Minibinder variants against a DUF985 domain-containing protein from Actinomycetes

Target sequence: MDTTTTTRQIIDTLKLEPLAICNGFFRETWRDSHSTMIYWLLPADHFSGLHAATYPEIFTYHSGAPLEMTLLDDDGKPTRHVLGPDLESGQQPHLVVPAGVWQAAHTLGEYTLSSVIVAPPFTPEMVTVADPDTLGQQYPDYAENIRALTALGRLP

Starting binder sequence: MSEEEEEAKEVLERIKEKFKELGIEYAVMSVDIKKKEINVLPLADDLDEEELKEFAKEFRSLIRELYDEYGYQATIYLENDDLKFIRVALD

The two are predicted to dock like this:
């Protein structure tokens, strides 16, 4: 039941550092001219706010609670995708977020540990944080969702 | 520990206590201590229209108490059966 201790132990063991912008904790474990890979841990008190990447991001589940990923479709409507091990429940052990798709995420428990692969190699310029006013005006039917998914991603 | 951080913990505990009373087990809570702003997404079961109205009423009361007692501006989001968020706040 003490998943907070487990979360802290994972962060220490894997030497994870706070991740700016997308939140959670990470460490880059691979980088060459073709790709990068990180560990990514998202704890219960973090929310990965609405953002988009220039290239596809490949998420692979490792341990902990499942991760709910919210992707906006072409009309700005949220769609729910669960990264996790329970195939009978429709969870996916790995998931690709396509280039340019707006995404947000939160764990369904105390933490989710995953890996994220990006090819070509990740650079910070690949990430665009949603501006809720601009994006909400583009998709007015879902402006409140967009505002919430941005606001929840703010950390102190 | 700063006074601002201790105050934020009290605000979070007040929200957790209310959620426990309503049967809500998990919630995403994002706090900005400097601005005294908090955004909350409870992970509640499927709520029908009447349940949404009752939760919104309870949450408006809680939000007012947090503002009056701590100066915190809380926003709580509820999800309807169309996956649209309903924003509950003082305004």
């Amino acid at each position: 039941m003490d998943t907070t201790t487990t979360t802290r132990q994972i962060i220490d063991t894997l030497k994870l550092e706070p991740l700016a912008i997308c939140n959670g904790f990470f460490r880059e474990t691979w980088r060459d001219s073709h790709s990068t890979m990180i560990y990514w841990l998202l704890p219960a008190d973090h929310f990965s706010g609405l953002h988009a990447a220039t290239y596809p991001e490949i998420f692979t589940y490792h341990s902990g609670a499942p991760l709910e990923m919210t992707l906006l479709d072409d009309d700005g409507k949220p769609t729910r995708h669960v990264l996790g091990p329970d195939l009978e429940s429709g969870q996916q052990p790995h998931l690709v977020v396509p280039a340019g798709v707006w995404q947000a995420a939160h764990t369904l428990g105390e933490y989710t540990l995953s890996s994220v692969i990006v090819a070509p190699p990740f650079t910070p310029e690949m990430v665009t944080v949603a501006d809720p006013d601009t994006l909400g005006q583009q998709y007015p039917d879902y402006a409140e969702n967009i505002r919430a998914l941005t606001a929840l991603g703010r950390l102190p | 520990m700063s006074e601002e951080e201790e105050e934020a913990k009290e605000v979070l505990e007040r929200i957790k206590e209310k959620f426990k009373e309503l049967g809500i087990e998990y919630a995403v809570m994002s706090v900005d201590i400097k601005k005294k702003e908090i955004n909350v997404l409870p992970l509640a079961d499927d709520l029908d229209e009447e349940e949404l109205k009752e939760f919104a009423k309870e949450f408006r009361s809680l939000i007012r108490e947090l503002y009056d007692e701590y100066g915190y501006q809380a926003t709580i989001y509820l999800e309807n059966d169309d996956l649209k968020f309903i924003r509950v706040a003082l305004d």

All structures and binding effects described here are computed, and however plausible they look, none has been measured.

1. The binder mutations are Glu37Pro and Lys84Gln. Strand residue Glu37 has no steady target contact, while Lys84 rests against target Tyr142. Predicted binding is reduced. Gln84 only grazes target Asn145, and the binder shifts, losing the hydrogen bond from its Ser30 to the backbone of target Leu152. Either the lost tyrosine contact or a strand distorted by proline could be responsible. The starting binder remains the parent sequence.

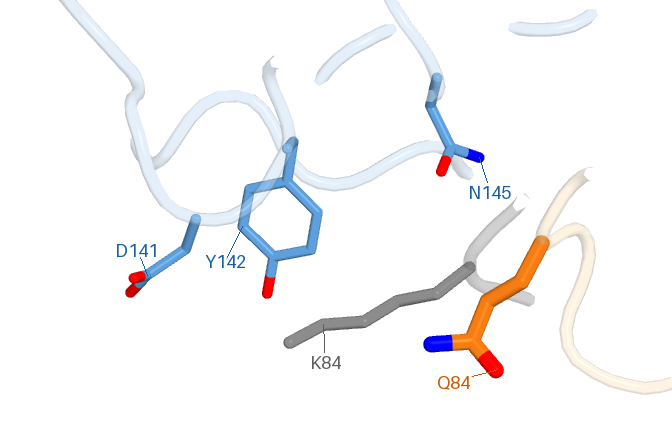
Lys84Gln near target Asp141, Tyr142 and Asn145, with the old side chain gray, the new one orange and target residues blue. In every panel, a dashed line is a polar contact in that particular model; the text goes by what most predictions agree on, which may be fewer bonds.

2. Val28Ile and Val31Ala alter the binder's first strand, where Val28 touches target Phe47 and His106, and Val31 brushes target Leu155 and Pro156. This variant is predicted to bind more tightly. Ile28 keeps its neighbors and also reaches target Leu152, while Ala31 makes little contact. The extra methyl group at 28 plausibly fills out a hydrophobic patch, though the mutations are not separated. Both enter the parent sequence.

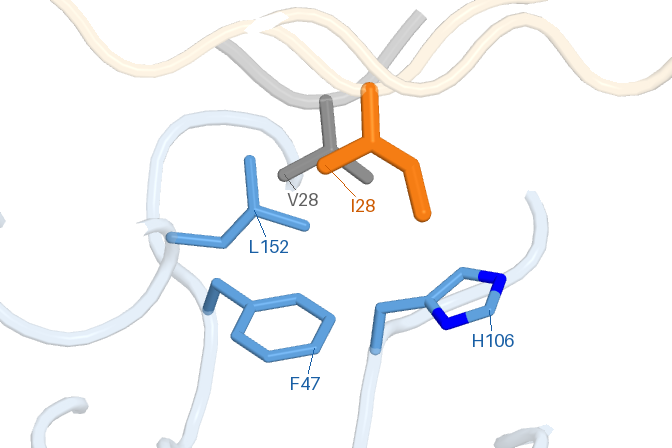
Val28Ile with target Phe47, His106 and Leu152.

3. Leu43Phe changes a binder loop residue that skims target His106, and Phe85Val changes a strand residue lying across target Glu144, Asn145 and Ala148. Predicted binding is greatly reduced. Phe43 finds no steady partner, and Val85 loses both the Ala148 contact and a backbone hydrogen bond to Asn145. A looser fit along this target helix may explain the result. Neither mutation is kept.

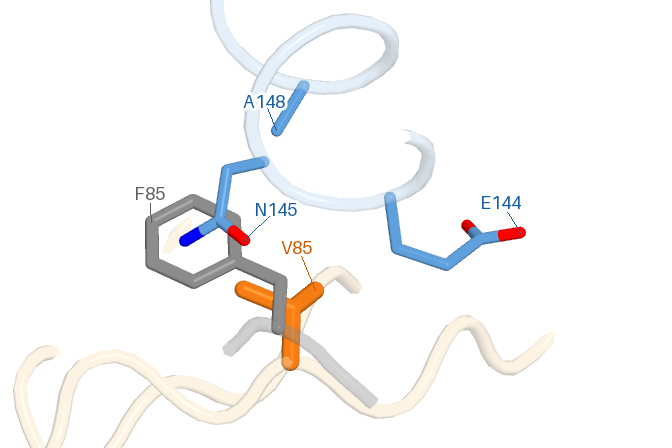
Phe85Val beside target Glu144, Asn145 and Ala148.

4. This variant combines Glu25Lys, Tyr77Phe and Glu79Ile. In the binder, Glu25 has no regular target partner, Tyr77 touches target Ala148, and Glu79 forms a salt bridge with target Arg80. It is predicted to bind far more weakly, and no reliable complex emerges. Isoleucine cannot pair with arginine, which is one likely cost, but the charge reversal and the missing hydroxyl may also matter. The parent sequence stands.

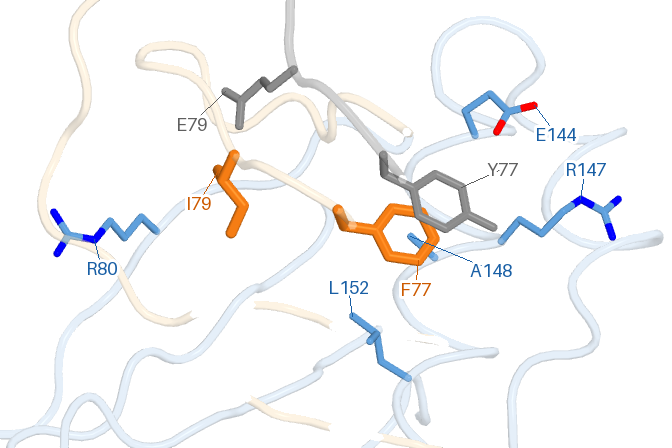
Tyr77Phe and Glu79Ile with target Arg80, Glu144, Arg147, Ala148 and Leu152.

5. Ser30Gly is paired with Glu79Ile. Binder Ser30 sits against target Leu152 and hydrogen-bonds to its backbone, while Glu79 pairs with target Arg80. Predicted binding is sharply reduced, leaving the binder's placement uncertain. Both polar side chains are gone, and glycine may also loosen the first strand, so neither mutation can be singled out. The variant is discarded.

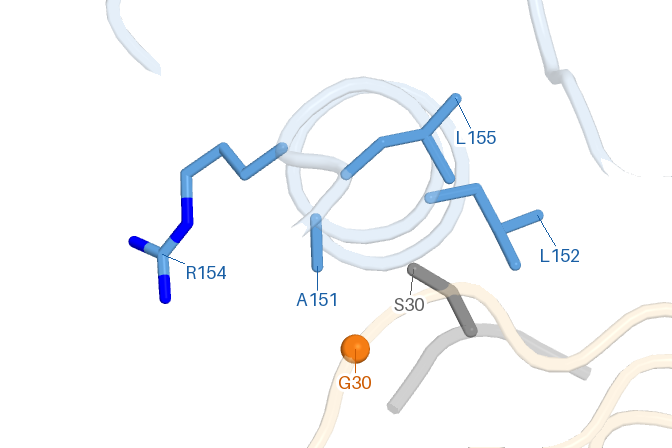
Ser30Gly near target Ala151, Leu152, Arg154 and Leu155.

6. Ala31Val accompanies Glu79Ile, changing the binder's light contact with target Leu155 and its salt bridge to target Arg80. The binder is predicted to bind much more weakly and has no dependable pose. Because the starting design docks with Val31, suspicion falls mainly on replacing the carboxylate at 79 with a hydrophobic group. Neither mutation carries forward.

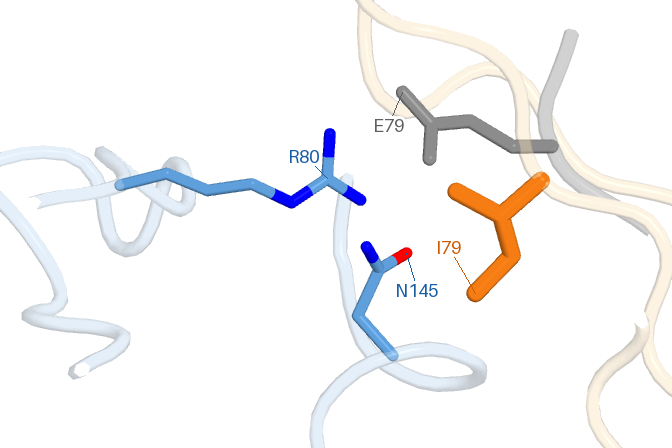
Glu79Ile with target Arg80 and Asn145, the variant overlaid on the parent's pose.

7. The mutations are Asn39Gln, Phe85Tyr and Arg87Asn. Binder Asn39 lightly touches target Ala151, Leu152 and Arg154; Phe85 covers target Glu144, Asn145 and Ala148; and Arg87 meets target Glu144 close to the like charge of target Arg147. Predicted binding is greatly reduced, with no trustworthy docking. Larger polar groups at 39 and 85 may fit poorly against the target helix, but there are no new contacts to confirm this. The parent sequence is retained.

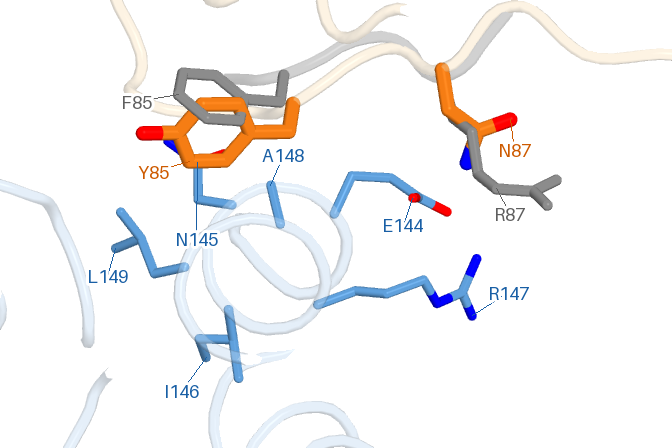
Phe85Tyr and Arg87Asn overlaid on the parent's pose, with target Glu144 through Leu149.

8. Asn39Val joins Leu43Phe and Phe85Val. Binder Asn39 grazes target Ala151, Leu152 and Arg154, Leu43 skims target His106, and Phe85 lies along target Glu144, Asn145 and Ala148. Predicted binding is improved. Val39 nestles against target Ala151, Leu152 and Leu155, Phe43 meets target Arg80, and binder Tyr26 gains a hydrogen bond to target His106. Val85 again loses Ala148 and its backbone hydrogen bond. Only Asn39Val distinguishes this from variant 3, so it accounts for the difference, probably because valine suits that nonpolar patch better than an amide does. All three mutations enter the parent sequence.

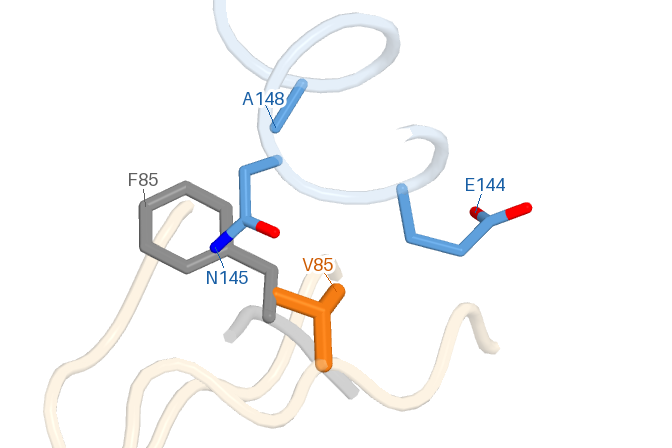
Phe85Val alongside target Glu144, Asn145 and Ala148.

9. Ile28Leu and Phe43Gly change binder residues that touch target Phe47, His106 and Leu152, and target Arg80, respectively. The variant is predicted to bind far more weakly. Leu28 trades His106 for target Asp45 and His46, and Gly43 makes no lasting contact. The hydrogen bonds from binder Tyr26 to target His106 and from binder Ser30 to target Leu152 also disappear. Altered branching and a missing ring may together unsettle the sheet's fit. Both mutations are dropped.

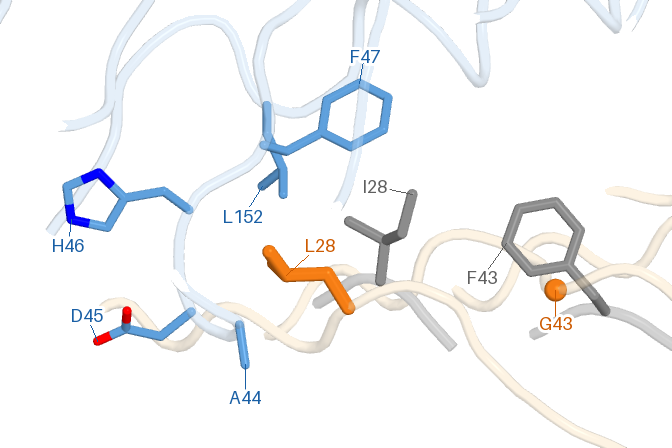
Ile28Leu and Phe43Gly with target Ala44, Asp45, His46, Phe47 and Leu152, the parent overlaid on the variant's pose.

10. Glu37Arg reverses the charge of a binder residue that brushes target Leu155, and Glu79Tyr replaces the partner of target Arg80. Predicted binding is strongly reduced, and no convincing complex forms. A bulky, neutral ring probably substitutes poorly for the carboxylate, although Arg37 may contribute. The parent sequence stays as it is.

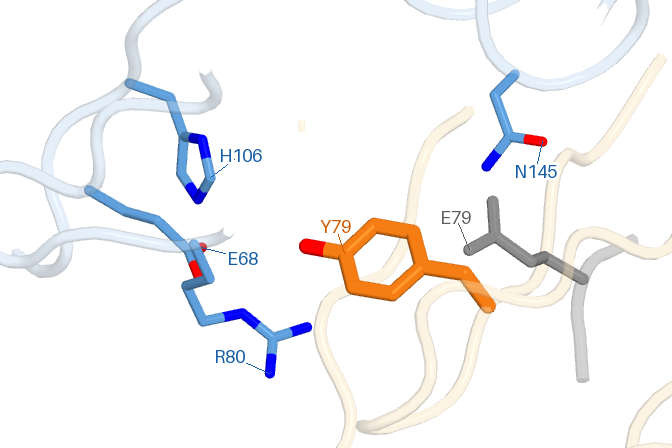
Glu79Tyr among target Glu68, Arg80, His106 and Asn145.

11. Ala31Leu, Glu79Asp and Leu83Phe are made together. Binder Ala31 grazes target Leu155 and Pro156, Glu79 pairs with target Arg80, and Leu83 touches target Lys77 while its backbone hydrogen-bonds to target Asn145. This binder is predicted to bind much more weakly, without a settled position. Aspartate keeps the charge but may be too short, and either enlarged side chain could crowd its surroundings. The variant is set aside.

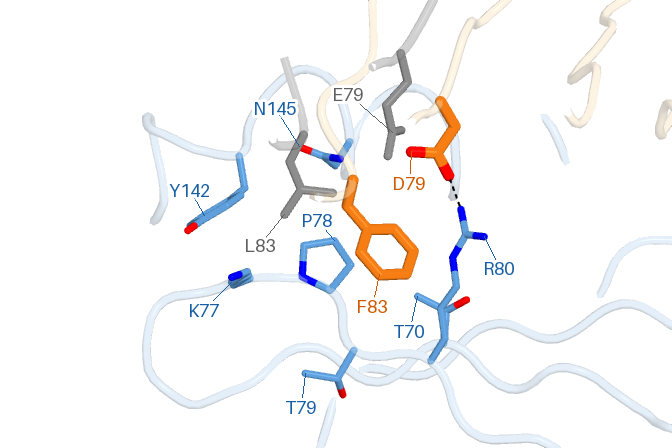
Leu83Phe and Glu79Asp with target Thr70, Lys77, Pro78, Thr79, Arg80, Tyr142 and Asn145.

12. Lys20Glu changes a binder helix residue with no steady target contact, while Val39Glu changes the one seated against target Ala151, Leu152 and Leu155. Predicted binding is greatly reduced, and the docking becomes unreliable. Burying a charge in that nonpolar patch is the likelier cause, consistent with variant 8. Neither mutation is adopted.

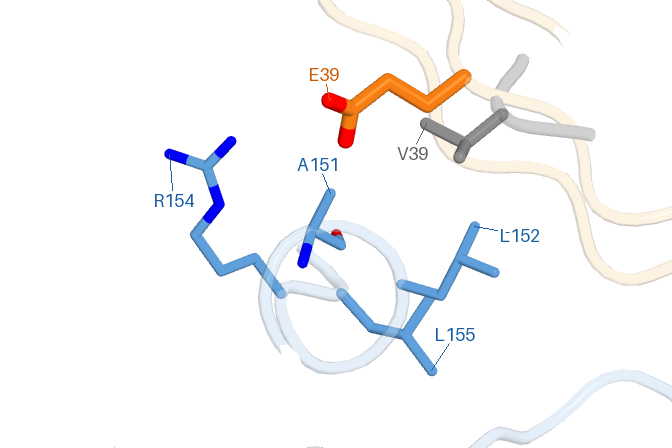
Val39Glu near target Ala151, Leu152, Arg154 and Leu155.

13. The mutations are Tyr26Asn, Met29Ser and Arg87Gln. From a binder loop, Tyr26 hydrogen-bonds to target Glu68 and His106; Met29 just reaches target Leu152, and Arg87 skims target Glu144 and Arg147. The result is predicted to bind far more weakly. Asn26 loses steady contact, while Ser29 and Gln87 stay marginal. Asparagine is probably too short to replace tyrosine, and new hydrogen bonds elsewhere, including binder Glu79 to target Asn145, do not compensate. The parent sequence is kept.

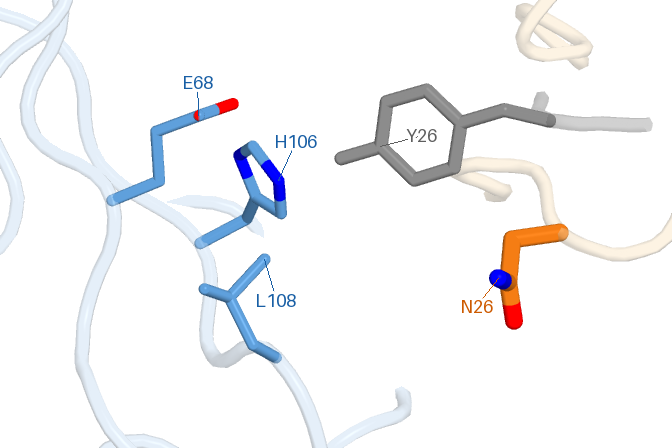
Tyr26Asn with target Glu68, His106 and Leu108.

14. Leu83Phe is combined with Arg87Gln. Binder Leu83 touches target Lys77 and makes a backbone hydrogen bond to target Asn145, while Arg87 brushes target Glu144 and Arg147. Predicted binding is improved. Phe83 keeps these contacts and extends to target Pro78 and Tyr142, while Gln87 remains peripheral. Binder Glu79 exchanges its salt bridge for a hydrogen bond to target Asn145. Broader ring packing and less positive charge near Arg147 could both help, which suggests that the other mutations drive the outcome of variant 11. This becomes the parent sequence.

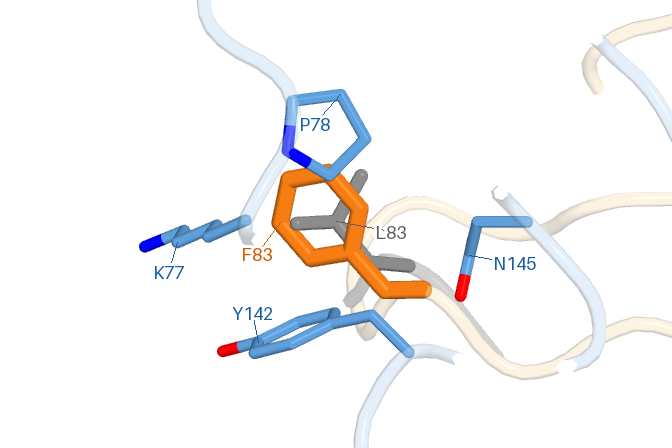
Leu83Phe with target Lys77, Pro78, Tyr142 and Asn145.

15. Tyr77Phe and Glu79Leu alter the binder's third strand. Tyr77 lies against target Arg147, Ala148 and Ala151, and Glu79 hydrogen-bonds to target Asn145. Predicted binding is sharply reduced, with no credible pose. Leucine cannot make that side-chain hydrogen bond, so glutamate may matter even without its salt bridge; the role of the tyrosine hydroxyl remains unresolved. The variant is not retained.

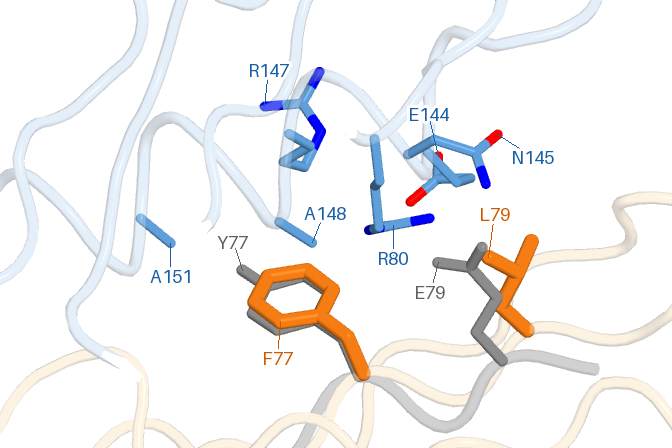
Tyr77Phe and Glu79Leu overlaid on the parent's pose, with target Arg80, Glu144, Asn145, Arg147, Ala148 and Ala151.

16. Ala31Lys and Leu41Ile change binder strand residues that touch target Met1, and target Ala148 and Leu152, respectively. The binder is predicted to bind much more weakly and cannot be placed with confidence. A long, charged lysine may crowd the target's N-terminus, or isoleucine's branching may spoil the fit against the helix. Both are left out.

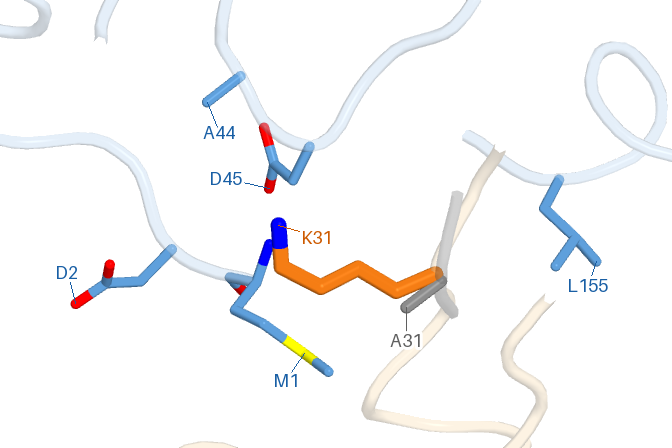
Ala31Lys overlaid on the parent's pose, with target Met1, Asp2, Ala44, Asp45 and Leu155.

Variant 14 is the best design overall and is predicted to bind far more tightly than the starting binder. It carries Val28Ile, Val31Ala, Asn39Val, Leu43Phe, Leu83Phe, Phe85Val and Arg87Gln.

Final binder sequence: MSEEEEEAKEVLERIKEKFKELGIEYAIMSADIKKKEIVVLPFADDLDEEELKEFAKEFRSLIRELYDEYGYQATIYLENDDFKVIQVALD

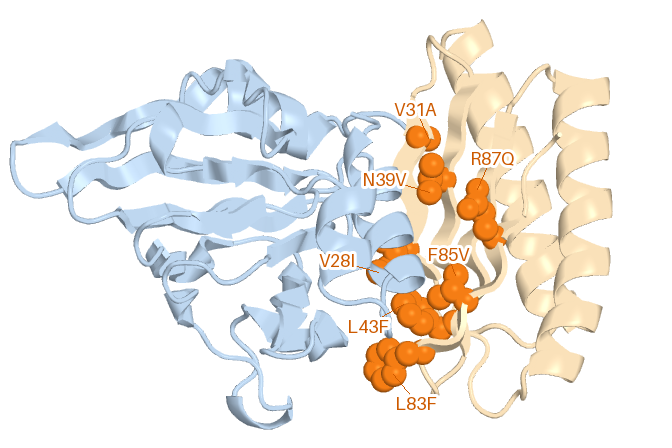
The final complex, with the target pale blue, the binder pale orange and side chains that differ from the start as orange spheres.

The predictions favor a binder sheet that presents hydrophobic side chains to target Ala148, Ala151, Leu152 and Leu155. Binder Val39 has the clearest support, alongside Ile28, Leu41 and Tyr77. Aromatic rings at binder positions 43 and 83 cover target Arg80 and the Lys77, Pro78 and Tyr142 patch, while Val85 meets target Glu144 and Asn145.

The favored polar anchors are binder Tyr26 to target Glu68 and His106, Ser30 to the target Leu152 backbone, and Glu79 and the Phe83 backbone to target Asn145. Every variant replacing Glu79 loses a reliable pose, although each also carries other mutations. With the same caveat, the predictions argue against a polar or charged residue at binder position 39, a long side chain at 31, and shortening residues 26, 30 or 43.